# Designing a minibinder against a Rieske protein

A glutamine stands on a strand of the target, close to a loop rich in arginine and lysine. The target is a Rieske (2Fe-2S) protein from the Terrabacteria group, and the starting design is a 65-residue minibinder that pairs its fourth strand with another of the target's strands. All structures and outcomes here are computed, so every change in binding is a prediction rather than a measurement.

Target sequence: MAGVRHRPASSTLVSVAVEYRVGPLDLIPERGGILAVAGDVEVGVFRLGGELRAYENRCRHQGGPVCTGEILGRYEAVLEPDGTIAGERVVDAEPRLVCPWHGWEYDLATGRCASDRRFSLKRYQVSVREGDVYVHV

Starting binder sequence: GPRRRLRITVDPNEYDEDGQIIYTIFVVIEDKDGRTVVITMEFTDEDEFERALRELRALAAEFNR

Modelled complex:
């Protein structure tokens, strides 16, 4: 069981995160992710807009494996005047990570629960070094 | 430029078992090789958090100069 830390009533807790190698950066697709074990926790590492996001694989609802869930969002083609595709854009929705147990949705960019903004996925810092991704737990 | 850079980031949410908000600052120390050390600072007092954040940002600006 990952440790529950007791905190003084009014205090500052300082800790040094442990670095864990997740894998090659190229393994993580845009608007997609991979699952990795970092010490005692399971972490989903996602790529969005070229940036990486790391969240604990533990839904705030009942602990479901949220990082194995679908990423939902819509893309819209942007057309040239001649009808050829000029590109794509995301319209009307931010990508959402959807827990497979009960469907709770979290903004992929921030980890915040869509239906209850008081809750967020536990987020970890991510770094890239020589093409490899590291998570700091 | 400096051999190492400091980056100060803030995590928007954590709550303890009693529903007390936990304010979190990450102090990210990165060298030119991409090696990174992350220091996590957690606060239960909003005023202490805001003071520390201001001071850390000032420190990072000075360190990165």
């Amino acid at each position: 069981m990952a440790g529950v830390r007791h905190r003084p009533a009014s205090s500052t807790l300082v800790s040094v995160a442990v670095e864990y190698r997740v894998g090659p950066l190229d393994l993580i697709p845009e608007r997609g992710g991979i699952l990795a074990v970092a010490g005692d926790v399971e972490v989903g590492v996602f790529r969005l807009g070229g940036e990486l996001r790391a969240y604990e694989n533990r839904c705030r609802h009942q602990g479901g494996p949220v990082c194995t869930g679908e990423i939902l969002g819509r893309y819209e083609a942007v057309l040239e005047p001649d009808g050829t595709i000029a590109g794509e854009r995301v319209v009307d929705a931010e990508p959402r990570l959807v827990c497979p147990w009960h469907g709770w949705e979290y903004d992929l960019a921030t980890g915040r629960c869509a239906s209850d903004r008081r809750f967020s996925l536990k987020r970890y810092q991510v770094s890239v070094r020589e093409g490899d991704v590291y998570v700091h737990v | 430029g400096p051999r190492r850079r400091l980056r100060i980031t803030v995590d928007p949410n954590e709550y303890d078992e009693d529903g007390q908000i936990i304010y979190t600052i990450f102090v990210v120390i990165e060298d030119k090789d991409g090696r990174t050390v992350v220091i996590t600072m957690e606060f239960t007092d909003e005023d202490e958090f805001e003071r520390a954040l201001r001071e850390l940002r000032a420190l990072a600006a000075e360190f990165n100069r």

Each mutant is made from the best design so far, called the template, and is compared with it. Substitutions are always in the binder.

## 1. F26R, G34Y and R35K

Q: Binder F26, on strand 3, rests against target Q125. On strand 4, G34 grazes target R129, and R35 lies against that arginine despite their like charges. What do F26R, G34Y and R35K do together?

A: The combination is computed to be unfavorable, and the template stays. The mutant cannot be placed reliably on the target, so its contacts are unknown. Trading an aromatic ring for a positive charge near a basic surface may hurt, as may replacing a flexible glycine, but no substitution can be singled out.

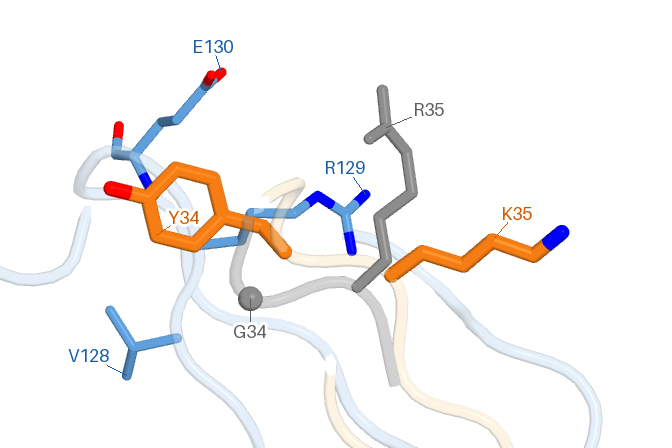
R35K and G34Y are laid onto the template's pose near target V128, R129 and E130, with old side chains gray, new ones orange and target residues blue. In every panel, a dashed line is a polar contact in that particular model; the text follows the consensus of the predictions, so the two can differ.

## 2. M41I

Q: Binder M41, on strand 4, sits against target V14. How does M41I fare?

A: It is computed to be neutral and is not kept. Isoleucine meets V14 as methionine does, which suggests that either hydrophobic side chain can cover this spot.

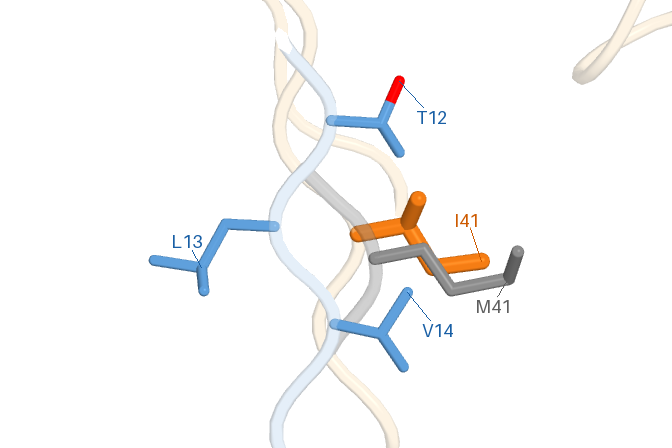
M41I is shown with target T12, L13 and V14.

## 3. K32R

Q: Binder K32 lies in a loop and makes no lasting contact with the target. What follows from K32R?

A: Predicted binding is about the same, so K32 stays. The arginine keeps the positive charge and likewise finds no steady partner.

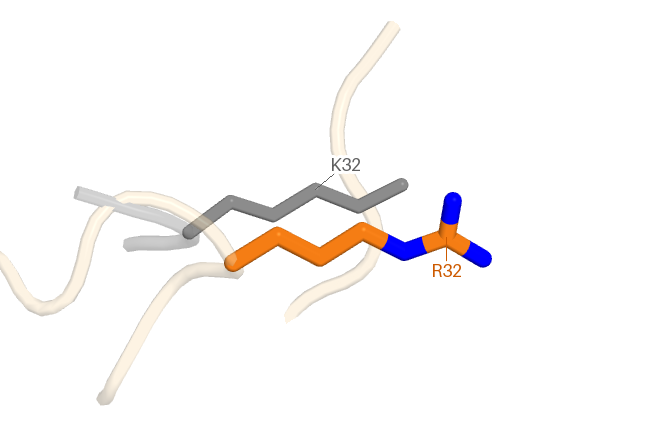
K32R is shown, with no target residue near enough to draw.

## 4. N13D

Q: Binder loop residue N13 brushes target R118 and S120. What is the effect of the negative charge brought by N13D?

A: The effect is computed to be negligible, and the template is unchanged. Aspartate touches the same residues just as lightly, probably too loosely to profit from the arginine's charge.

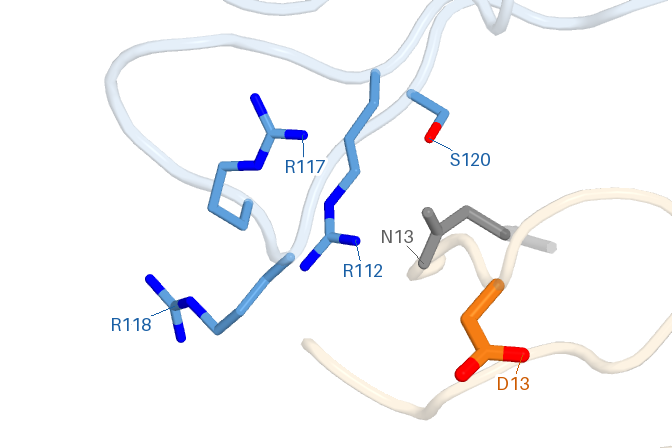
N13D is shown with target R112, R117, R118 and S120.

## 5. D11K, G34S and E48M

Q: Binder D11, on strand 1, lies against target R123. Binder G34 skims target R129, while E48, on the binder's helix, skims target S10 and T12. What happens with D11K, G34S and E48M?

A: This mutant is computed to be strongly unfavorable and is dropped. No dependable pose emerges. Repulsion between the new lysine and target R123 is a plausible cause, though the other substitutions may contribute.

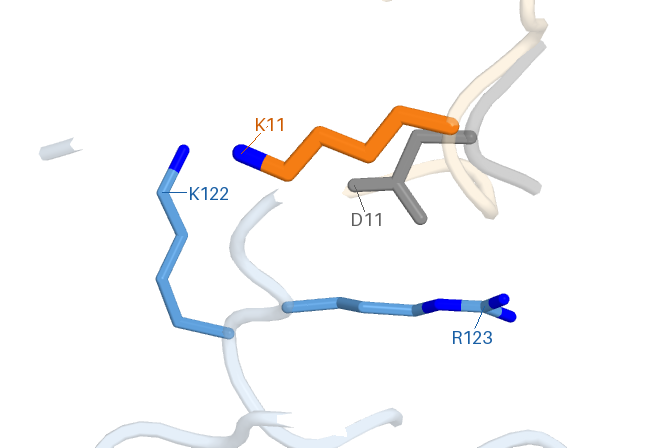
D11K is laid onto the template's pose beside target K122 and R123.

## 6. V37I

Q: Binder V37, on strand 4, only just reaches target V16. V37I adds one carbon; what is the result?

A: The computed result is a tie, and valine remains. Isoleucine also makes only glancing contact with V16, so the extra bulk appears to add no useful packing.

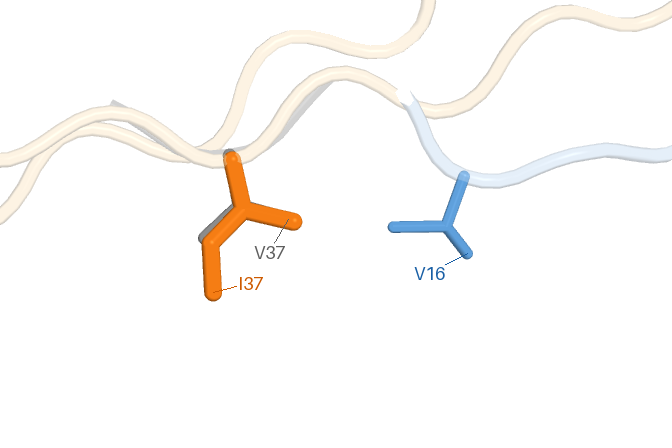
V37I is shown with target V16.

## 7. D45E

Q: Binder D45, in the loop after strand 4, lightly touches target S10. How does the longer acid of D45E compare?

A: The two are computed to be about equal, so D45 stays. Glutamate does rest against S10 and hydrogen-bond to it. That bond may merely replace one to water, or be offset by the cost of ordering a longer side chain.

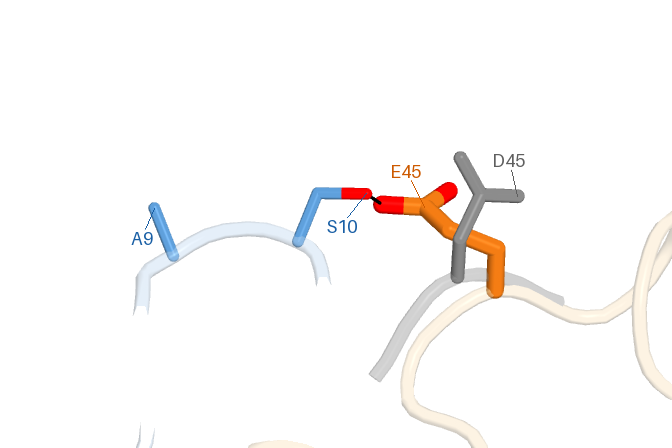
D45E is shown with target A9 and S10.

## 8. E14A

Q: Binder E14, on strand 2, forms a salt bridge with target K122. What does E14A do?

A: The substitution is computed to be neutral and is not adopted. The salt bridge disappears, alanine grazes target R60, and elsewhere binder E48 gains a hydrogen bond to target S10. Either the bridge is worth little overall or the distant gain masks its loss.

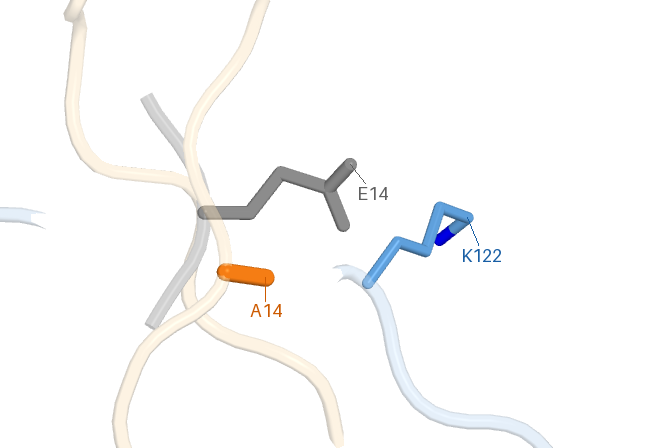
E14A is shown with target K122.

## 9. E14Q

Q: The template still pairs binder E14 with target K122. What if E14Q replaces the acid with an amide?

A: This change is computed to be favorable, and the mutant becomes the template. Glutamine makes only faint contact with target S120, L121 and K122, which does not explain the gain. Since alanine gives no benefit, losing the charge seems insufficient; a long, neutral side chain that can donate hydrogen bonds may suit this loop.

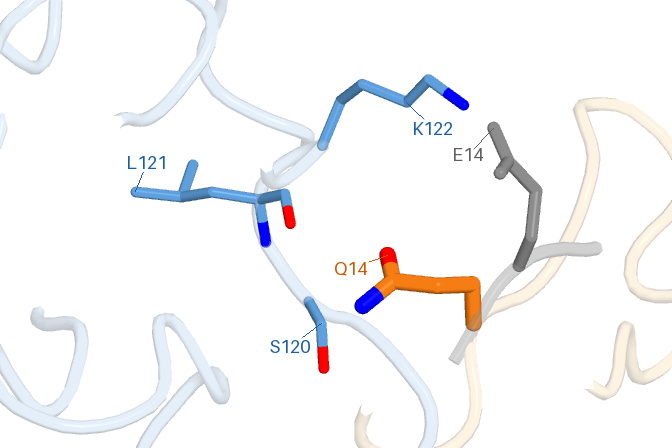
E14Q is shown with target S120, L121 and K122.

## 10. T9D

Q: Binder T9, on strand 1, makes marginal contact with target Q125. How does T9D affect predicted binding?

A: T9D is computed to be favorable and is carried forward. Aspartate forms a salt bridge with target R123 and a hydrogen bond to Q125. Binder V10 also gains a backbone hydrogen bond to R123, and binder Y15 settles against target F119. The short carboxylate complements both the arginine and the amide, and probably draws this side of the binder closer.

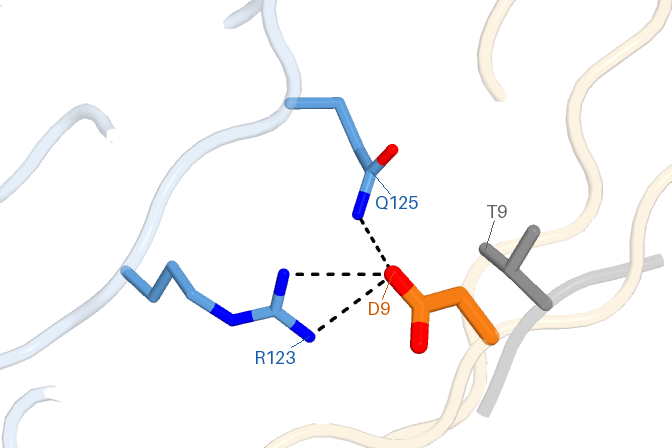
T9D is shown with target R123 and Q125.

## 11. T36S

Q: Binder T36, on strand 4, nestles against target S127 and H136. What comes of removing its methyl group with T36S?

A: Removal is computed to be unfavorable, so threonine stays. Serine merely brushes target E19, S127 and H136. Because the hydroxyl survives, the loss likely reflects the methyl's packing or threonine's greater preference for strands.

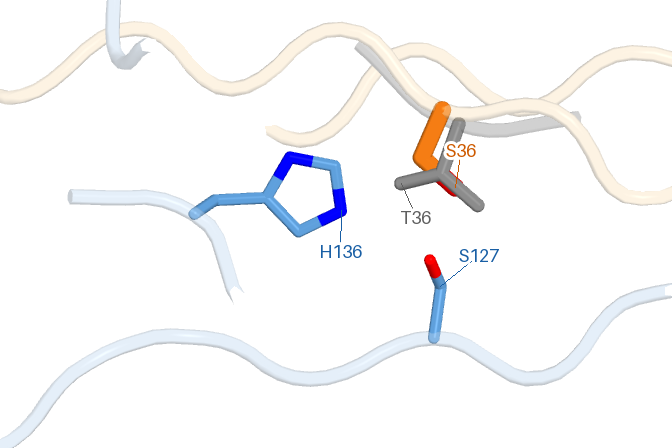
T36S is shown with target S127 and H136.

## 12. V38S

Q: Binder V38, on strand 4, pairs its backbone with target A17 and tucks its side chain among target A17, Q125 and H136. What does V38S bring?

A: The change is computed to be highly unfavorable, and the template stands. The mutant has no trustworthy placement from which to read contacts. A small polar serine probably leaves this niche underfilled and may loosen the strand pairing.

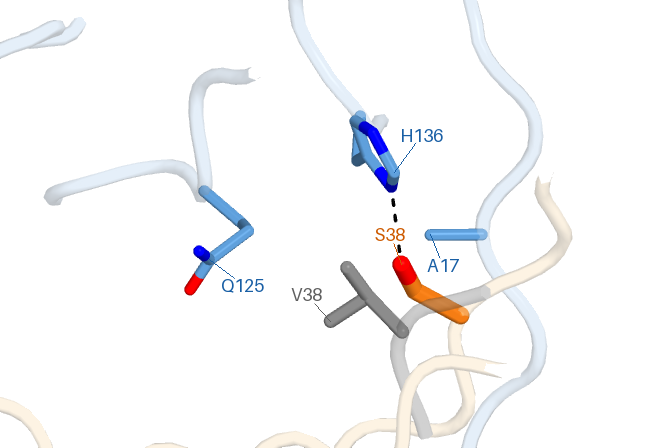
V38S is shown with target A17, Q125 and H136.

## 13. Y15D, E42R and D45N

Q: In the current template, binder Y15, on strand 2, leans on target R118 and F119. Binder E42, on strand 4, shares backbone hydrogen bonding with target L13, and binder D45 rests on target S10. How do Y15D, E42R and D45N fare?

A: Together they are computed to be very unfavorable, and none is kept. The bound arrangement is too uncertain to describe. Losing the tyrosine ring could cost packing, and replacing the acids at 42 and 45 could suit a basic target poorly, but these effects cannot be separated.

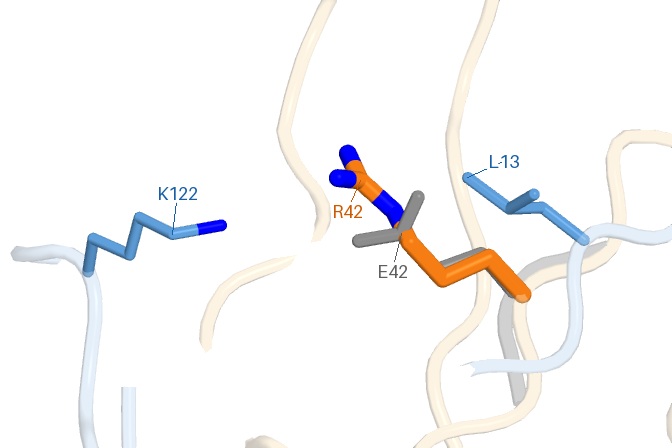
E42R is laid onto the template's pose with target L13 and K122.

## 14. V28N

Q: Binder V28, on strand 3, presses against target Q125. What is the outcome of V28N?

A: Asparagine is computed to be favorable and enters the template. It stays against Q125 and adds a hydrogen bond, suggesting that an amide suits this polar partner better than a hydrocarbon does.

Other contacts shift too. Binder D9 now lies against Q125, and binder D11 exchanges its salt bridge with target R123 for packing and a hydrogen bond to that residue's backbone. Binder Y15 and T36 lose their packing with target F119 and S127, respectively.

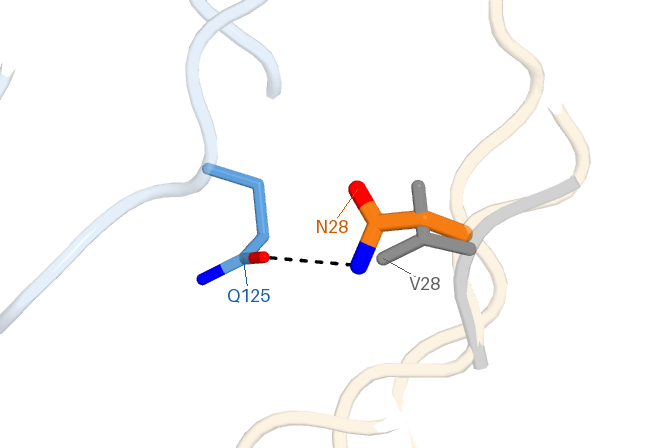
V28N is shown with target Q125.

## 15. R4P, T40H and M41I

Q: Binder loop residue R4 has no stable target contact. On strand 4, T40 pairs its backbone with target S15, and M41 covers target V14. What do R4P, T40H and M41I do together?

A: The set is computed to be favorable, and all three are carried forward. Binder P4 has no steady partner, I41 still covers V14, and H40 keeps the backbone pairing while reaching onto target A17. Binder Y15 regains target F119, whereas binder P12 and V38 lose packing with target S120 and A17, respectively.

M41I alone is neutral on an earlier template, which points toward the histidine's added packing or a loop stiffened by proline. Neither is tested separately.

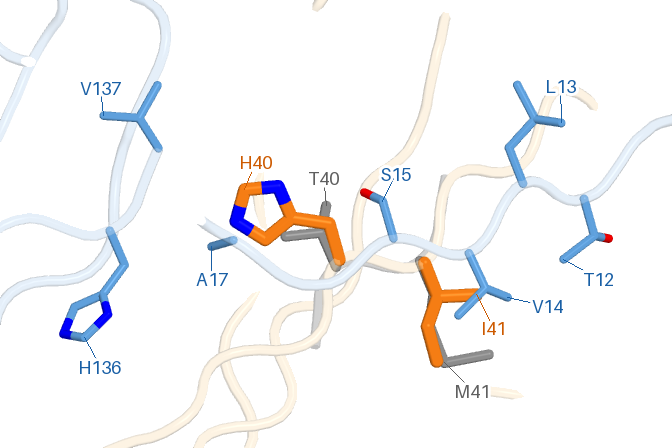
T40H and M41I are shown with target T12, L13, V14, S15, A17, H136 and V137.

## 16. D33H

Q: Binder D33, in a loop, is in slight contact with target R129. What does D33H change?

A: Binding is computed to be essentially unchanged, and D33 stays. Histidine touches R129 just as faintly, and binder E48 loses its hydrogen bond to target S10. Position 33 seems too peripheral for its charge to matter much.

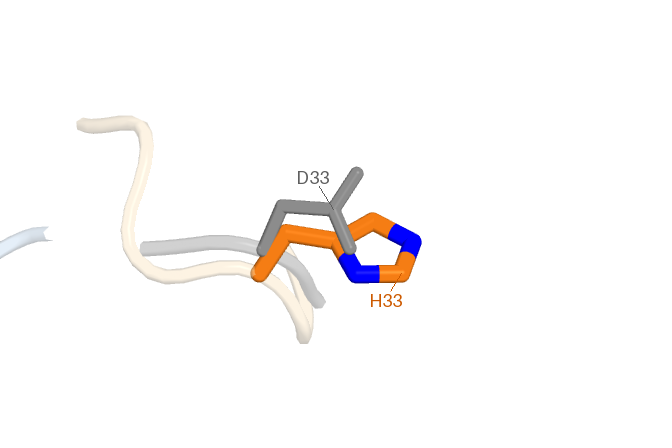
D33H is shown, with no target residue close enough to appear.

## What this target wants from a binder

The best design is mutant 15, which carries R4P, T9D, E14Q, V28N, T40H and M41I. It is computed to be far more favorable than the start, and its interface is predicted with confidence.

Final binder sequence: GPRPRLRIDVDPNQYDEDGQIIYTIFVNIEDKDGRTVVIHIEFTDEDEFERALRELRALAAEFNR

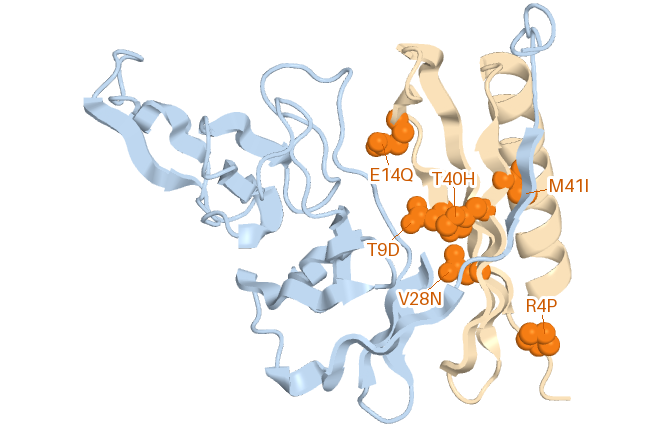
The whole final complex is shown with the target pale blue, the binder pale orange and the side chains that differ from the start as orange spheres.

The predictions favor a binder that extends the target's sheet, with the backbones of binder V38, H40, E42 and T44 bonded to target A17, S15, L13 and S11. Along this stretch they favor the β-branched T36 and V38 against target H136. Position 41 accepts either methionine or isoleucine over target V14, and binder F43 covers target T12.

Around target Q125 and the basic loop, the predictions favor well-matched polar groups. An aspartate at binder position 9 joins target R123 and Q125, and an asparagine at 28 bonds to Q125, which binder R7 and F26 also contact. A glutamine suits position 14, where in the final model it bonds to target R60 and the backbone of S120 and L121. Binder D11 pairs with target K122, and binder Y15 lies on target F119.

The predictions argue against serine at binder positions 36 and 38. Less certainly, because the evidence comes from combined substitutions, they discourage positive charge at 11, 26 or 42 and loss of the rings at 15 and 26. The swaps tried at the fringe, at 13, 32, 33, 37 and 45, offer no predicted gain.